Redesigning a minibinder against phosphoribosylglycinamide formyltransferase

The binder covers a surface of short strands and their neighboring loops, where aromatic and other nonpolar side chains lie among lysines, histidines and an arginine. The target is a protein from the Terrabacteria group annotated as phosphoribosylglycinamide formyltransferase, possibly just one domain of it. Nothing here is measured in a lab: both the structures and the effects on binding are computed.

Target sequence: MPNEVERIRALCLALPGVTEKLSHGEPTWFVKKSFVMFADHHHDDRLAFWCACTPEMQQAMIAAEPAKFFKPPYVGVRGWLGVYLDVPVDWDEVGDIVRQAYLLIAPKKLADQVT

Starting binder, 94 residues: MERKVVFADGELFVYEDNGKITGPFMLSDKEDNERVREVASDLSKELSKVKDEDKIEEAVEKYLEKYGIDVDISMAFELKDKEMQEKVKREAKQ

Co-folded model of the target and the binder:
Amino acid sequence: MPNEVERIRALCLALPGVTEKLSHGEPTWFVKKSFVMFADHHHDDRLAFWCACTPEMQQAMIAAEPAKFFKPPYVGVRGWLGVYLDVPVDWDEVGDIVRQAYLLIAPKKLADQVT
Amino acid sequence: MERKVVFADGELFVYEDNGKITGPFMLSDKEDNERVREVASDLSKELSKVKDEDKIEEAVEKYLEKYGIDVDISMAFELKDKEMQEKVKREAKQ
């Protein structure tokens, strides 16, 4: 089975116009602007990724499932969502989360290809 | 606080005199690199006036927006990667 970073990479790269570059030593994915950053023990002792989200959705997801979601450092104040990967993962749900992060960031022409 | 805008590895950083480095600030259009270089000194002066260090990223974004320059500030946080720190410090010293 592929490891967690390879699964996140596959989900991101399946979307139109996505590129990958290191940011802060972590694989990070862009559609002109960043929308997902992997977080392998980045600021804590957990395996996670951070993704674009809205403050409202961030707060709702953390309130509903605090064992799965968290407010990441630095970017959490702008509404980004942290998603733990060192607990049981629903990969269909993660795919939806990555897709929504993409749609928030992507230029309209690219976003229209996914919807 | 004294702040200097630094260009390293094709990306923009903010270097503070206490040694803290914030970045990268990623330009959506790499053709804007020259335009940012032209305003870097004035931007550095404006950033040095910012009292709330939690507002530096937004200050950069707002300043560049006035020139029609689109910047991704999402990854613009404290740099801890030693290799990148050295590159930024080298560029800051000329």

The binder makes contact mainly through two loops. One brings Gly23, Pro24 and Met26 to the target's His24 and Phe30. The other, from Asp70 to Phe77, runs past the target's Lys33 and Ser34 toward Met37, Trp50 and Trp80. Each step alters the current lead, the best design so far, and every change is in the binder.

The first step, F7L, is predicted to be binding-neutral. Neither side chain at this first-strand position keeps contact with the target. Elsewhere, binder Glu57 gains a salt bridge to target Arg78 while the backbone hydrogen bonds from Ile73 and Ser74 to that arginine disappear, with no net consequence. Phe7 stays.

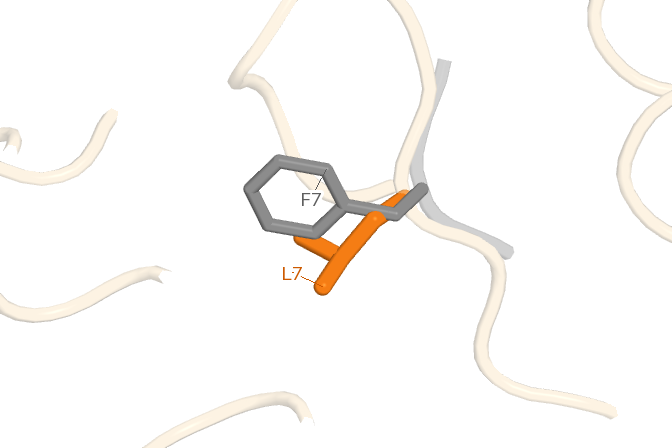
F7L, with no target residue near enough to draw; close-ups show the old side chain in gray, the new one in orange and target residues in blue. The close-ups each come from a single predicted structure, whose polar contacts are dashed; the text goes by what most predictions agree on, which may be fewer bonds.

The binder bearing D72E is modelled to engage the target far less tightly than the current lead. In its loop, Asp72 packs against target Lys33 and hydrogen-bonds to Ser34, including its backbone. Glutamate gives these up for a salt bridge to target Lys21. The charge is unchanged, so the extra methylene probably spoils a close polar fit. Asp72 stays.

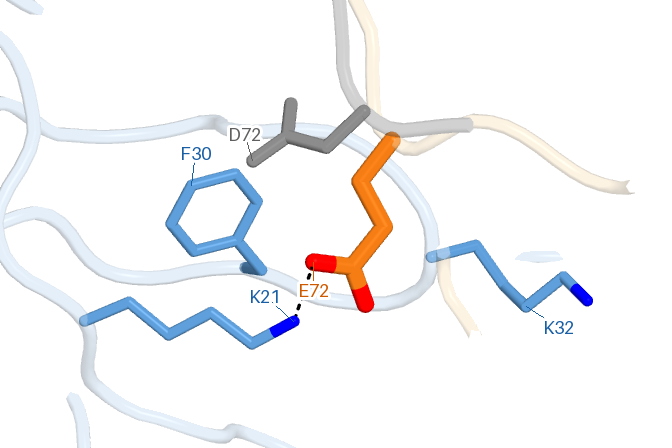
D72E with target Lys21, Phe30 and Lys32, the old binder overlaid on the new pose.

Next comes E78P, with no net effect on predicted binding. Glu78, in a loop, only grazes target His24, whereas proline rests against target Tyr74. A nonpolar ring suits an aromatic neighbor, but this contact is evidently not enough, and the change is set aside.

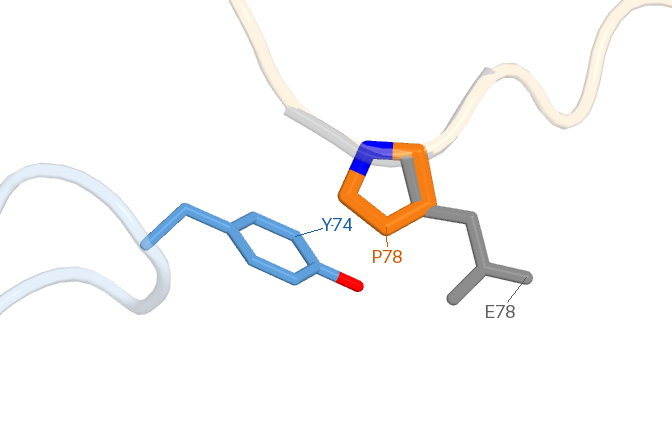
E78P beside target Tyr74.

For S28T/E78P, the computed verdict is favorable. Pro78 again meets target Tyr74, and loop residue 28 goes from brushing target Lys33 to packing against it, plausibly because threonine's methyl group suits the lysine's hydrocarbon stem. Binder Glu57 and Ala76 also gain a salt bridge and a backbone hydrogen bond, respectively, to target Arg78. Since E78P alone is neutral, Thr28 appears to make the difference, though it may need the proline. Both changes enter the current lead.

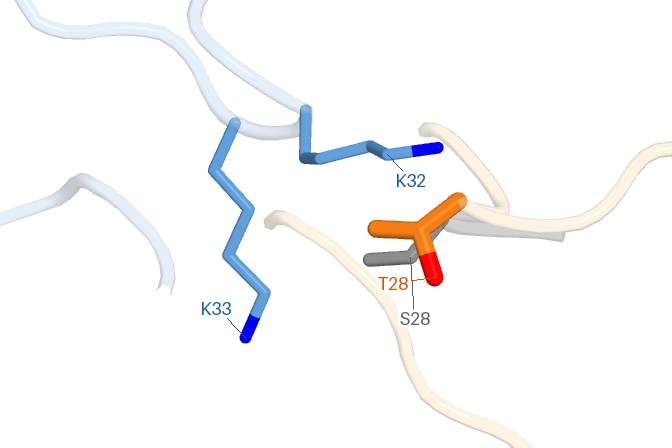
S28T beside target Lys32 and Lys33.

Built into the current lead, M75Q/P78I is predicted to preserve binding. Binder Met75 lies against target Ser23, Ser34, Met37 and Trp80. Glutamine, similarly slim and flexible, loses the last two but hydrogen-bonds to both serines and keeps the backbone bond to target His24. Ile78 takes over proline's contact with target Tyr74. Polar bonds may be compensating for lost nonpolar packing, although the paired changes cannot be separated. Neither is kept.

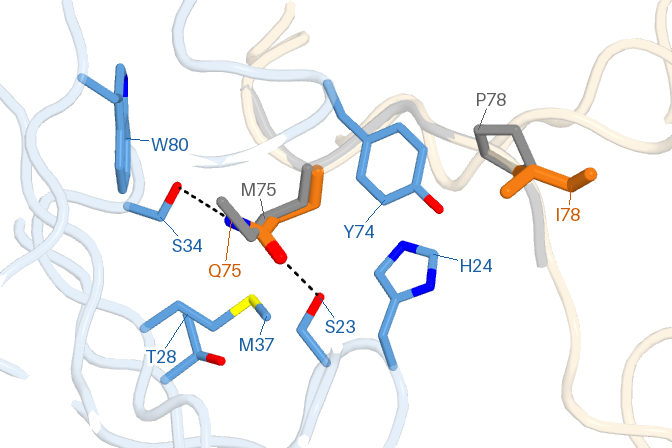
M75Q/P78I among target Ser23, His24, Ser34, Met37, Tyr74 and Trp80.

Given M26Y, the variant is expected to surpass the current lead in binding. Of the target's residues, Met26 packs only against Phe30. Tyrosine keeps that contact, extends across Lys21 and Ser23, and hydrogen-bonds to the serine. A broad ring with a polar tip seems well matched to this partly aromatic, partly polar stretch of strand. Binder Thr28 also reaches target Lys32, and the improvement comes despite the loss of the backbone bonds to target Arg78. Tyr26 is carried forward.

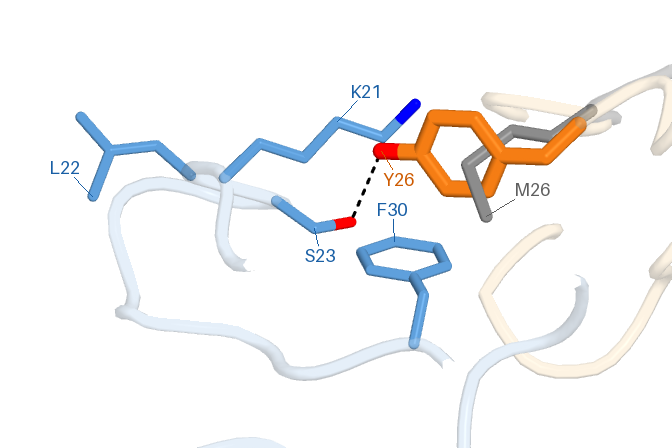
M26Y with target Lys21, Leu22, Ser23 and Phe30.

E57N/D70R is computed to be neutral for binding. Glu57, on the binder's second helix, loses its salt bridge to target Arg78, which asparagine hardly reaches. Loop residue Asp70 loses its bridge to target Lys33, and arginine finds no lasting partner. These charge pairs seem dispensable, perhaps because water competes well for them. The current lead is unchanged.

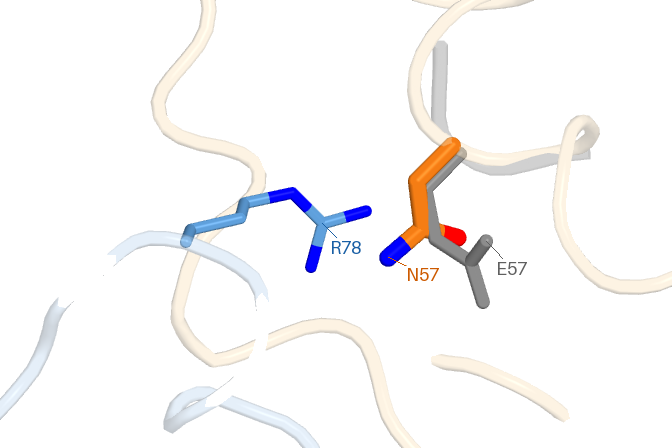
E57N beside target Arg78.

With G23S, the binder is predicted to hold the target much more weakly. The backbone hydrogen bond to target His24 survives, binder Met75 loses contact with target Ser34, and the bonds from Ile73 and Ser74 to target Arg78 return. These shifts hardly explain so large a drop. Possibly the loop needs a backbone shape that glycine adopts most easily. Gly23 stays.

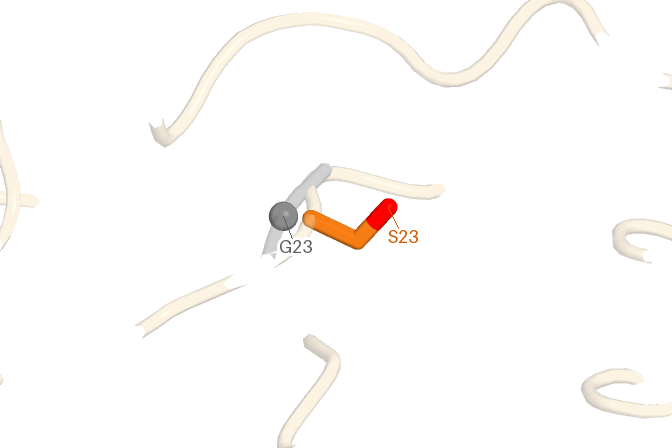
G23S, with no target residue close enough to be drawn.

The following step is E11N, which leaves modelled binding about where it was. Glu11, on the binder's second strand, forms a salt bridge with target Lys21, while asparagine makes no persistent contact. Binder Thr28 also slips off target Lys32. Here is another charge pair that seems to contribute little. The change is not adopted.

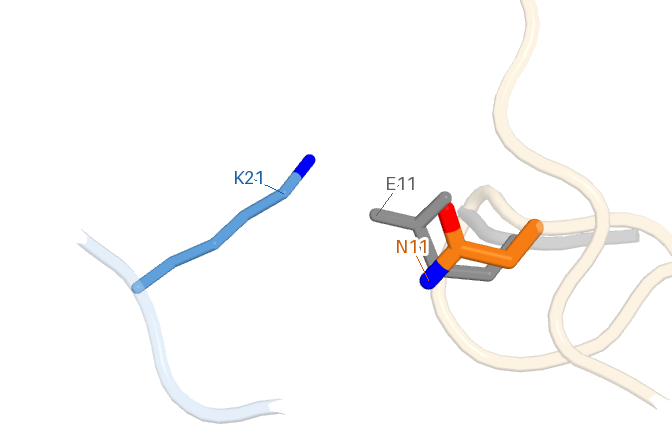
E11N near target Lys21.

For P24T/M75Y, the predicted verdict is strongly unfavorable. In the current lead, Pro24 packs against target His24 and Met75 fits between the target's serines, Met37 and Trp80. The variant cannot be placed reliably on the target, so its contacts are unknown. Losing proline's rigidity or adding a bulky ring could each be responsible. Both changes are dropped.

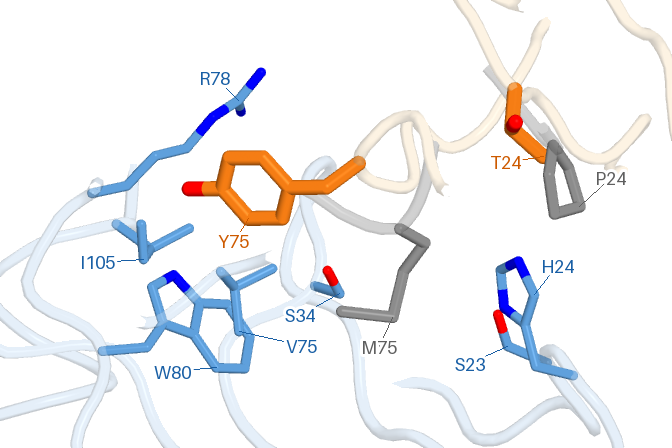
P24T/M75Y with target Ser23, His24, Ser34, Val75, Arg78 and Trp80.

Introduced into the current lead, V71H sharply loosens computed binding. Valine and histidine alike only skim target Lys33, and neighboring binder Asp70 loses its salt bridge to that lysine. Because E57N/D70R removes the same bridge harmlessly, the contacts do not account for the result. Valine may help shape the loop that presents Asp72, and it is retained.

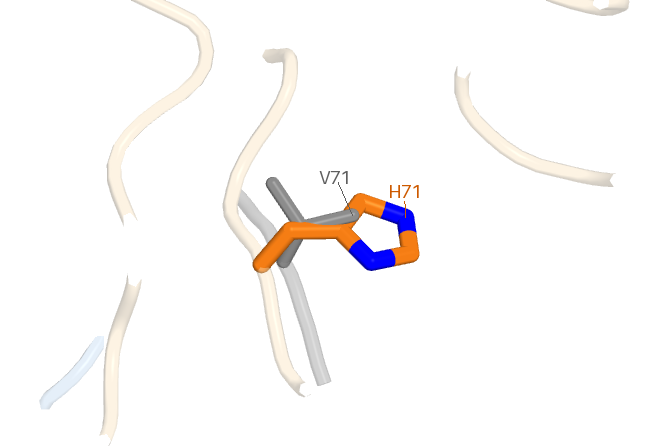
V71H, with no target residue within drawing range.

Given K80E, the variant is expected to match the current lead in binding. Lys80, in a loop, makes only glancing contact with target Tyr74, and glutamate instead hydrogen-bonds to target His43. This peripheral position appears to accept either charge. Lys80 stays.

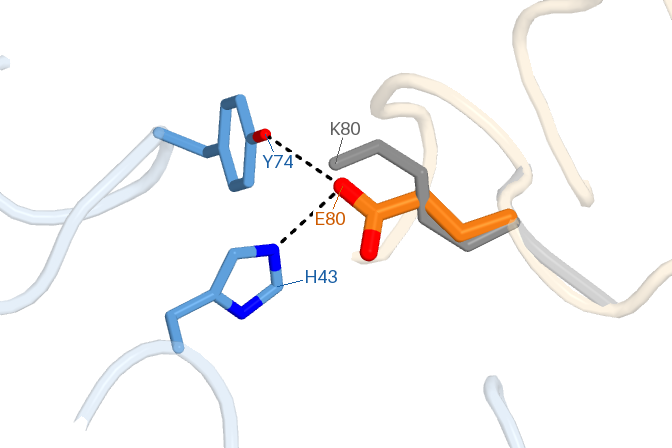
K80E with target His43 and Tyr74.

E46F/K80E is predicted to be binding-neutral. Position 46, on the binder's first helix, has no sustained target contact as either glutamate or phenylalanine. Glu80 now merely brushes target Tyr74, which suggests that its bond to His43 is not dependable. Neither change is kept.

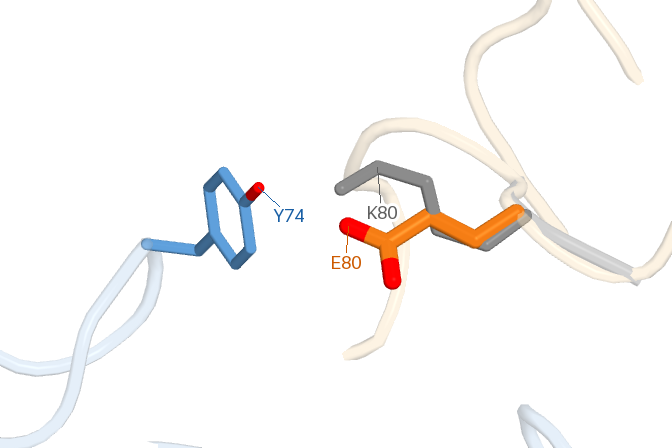
K80E near target Tyr74.

The binder bearing P24K/M75F is modelled to engage the target far less tightly than the current lead. No trustworthy pose emerges to show what replaces the packing of Pro24 on target His24, or of Met75 on target Met37 and Trp80. As with P24T/M75Y, proline is removed just as an aromatic ring arrives at 75, so the blame cannot be divided. The pair is discarded.

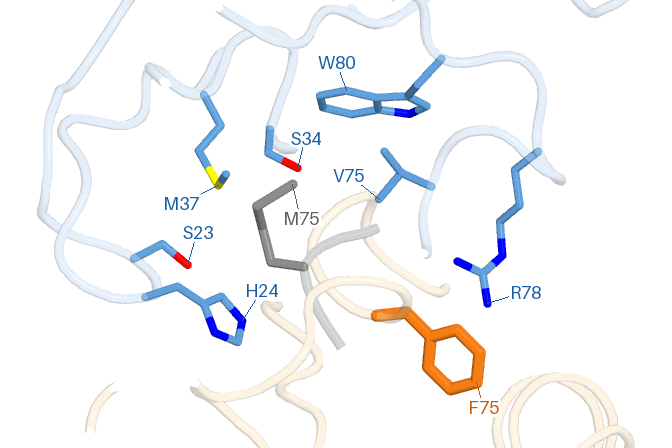
M75F overlaid on the earlier pose, with target Ser23, His24, Ser34, Met37, Val75, Arg78 and Trp80.

The binder is then changed by F77P, and predicted binding is severely impaired. Phe77 nestles among the target's His24, Met37, Trp50, Tyr74 and Val75, a largely nonpolar pocket well suited to an aromatic ring. With proline, the binder's placement becomes uncertain. Proline is probably too small to fill the pocket and may also distort the loop. Phe77 stays.

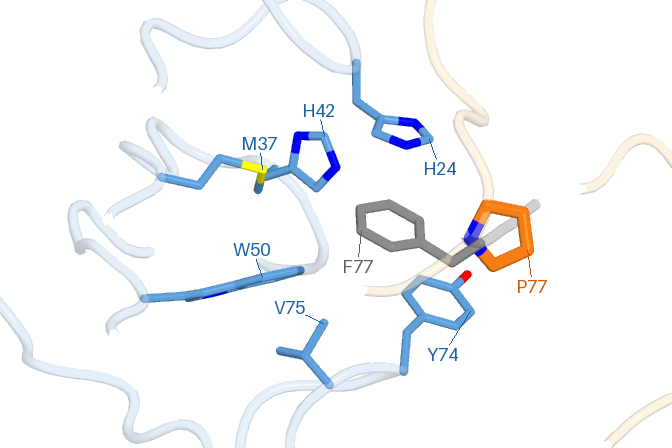
F77P overlaid on the earlier pose, with target His24, Met37, His42, Trp50, Tyr74 and Val75.

For G23Q/D72E, the computed verdict is heavily unfavorable. The binder shifts on the target, and position 23 loses its backbone bond to target His24. Glu72 leaves target Lys33 and Ser34 for Thr19, Lys21 and Phe30. Binder Asp70 and Ile73 find new contacts around target Lys32 and Lys33, while Thr28 loses both lysines. The result agrees with the earlier single changes at 23 and 72, and neither change is kept.

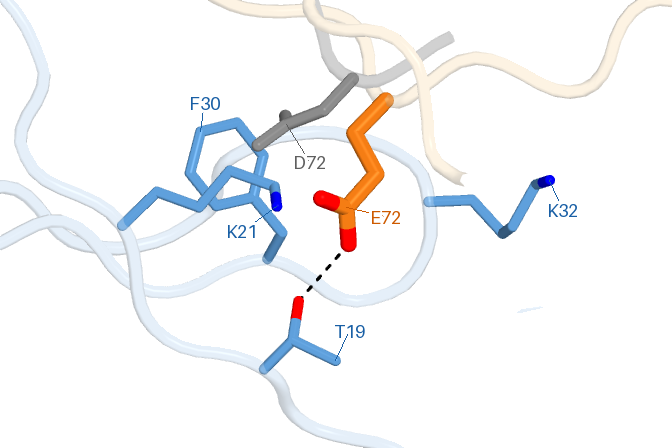
D72E with target Thr19, Lys21, Phe30 and Lys32, the old binder overlaid on the new pose.

Placed alone in the current lead, M75F greatly weakens predicted binding. Phenylalanine keeps the backbone bond to target His24 and packs against target Thr28, Ser34, Met37, Val75 and Trp80, leaving Ser23. However, binder Phe77 loses target Met37 and Val75, and binder Thr28 loses target Lys33. The rigid ring seems to crowd Phe77 out of part of its pocket. This change could by itself explain much of the P24K/M75F result, leaving the importance of Pro24 unsettled. Met75 stays.

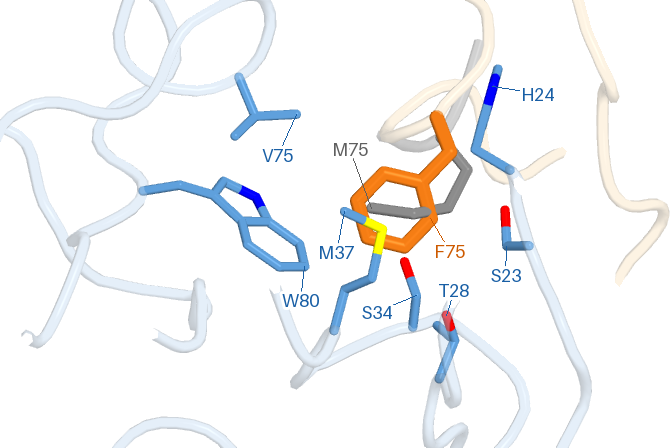
M75F among target Ser23, His24, Thr28, Ser34, Met37, Val75 and Trp80.

The best design overall carries M26Y/S28T/E78P. It is predicted to bind far better than the starting binder, and its interface is modelled with confidence.

Final sequence: MERKVVFADGELFVYEDNGKITGPFYLTDKEDNERVREVASDLSKELSKVKDEDKIEEAVEKYLEKYGIDVDISMAFPLKDKEMQEKVKREAKQ

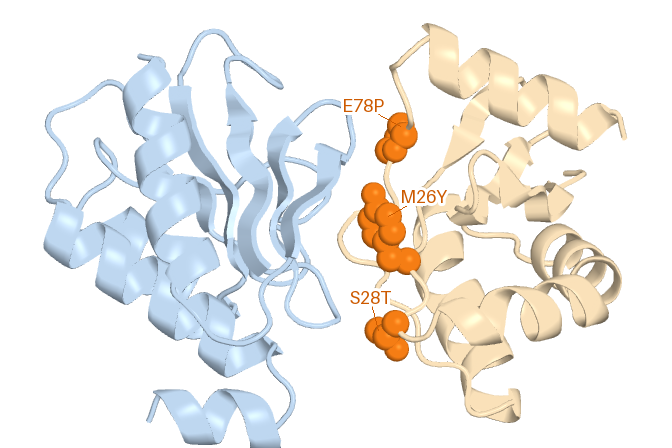
The final complex, with the target in pale blue, the binder in pale orange and side chains that differ from the start as orange spheres.

On this target, the predictions favor an interface carried by two closely fitted binder loops. In the first, they favor glycine at 23 beside target His24, tyrosine at 26 across target Lys21, Ser23 and Phe30, and threonine at 28 against target Lys32 and Lys33. Pro24 is prudent to keep, though it is never tested alone. In the second, they favor valine at 71, a short aspartate at 72 bonding to target Ser34, and phenylalanine at 77 in the pocket lined by target Met37, Trp50, Tyr74 and Val75. Position 75 suits a slim, flexible side chain, either methionine or, at least alongside Ile78, glutamine. Proline at 78 offers a contact with target Tyr74 but no gain by itself.

The predictions argue against adding a side chain at 23, histidine at 71, a longer acid at 72, an aromatic ring at 75 and proline at 77. The salt bridges from binder positions 11, 57 and 70, and the charge at 80, appear to matter much less than the fit of these loops.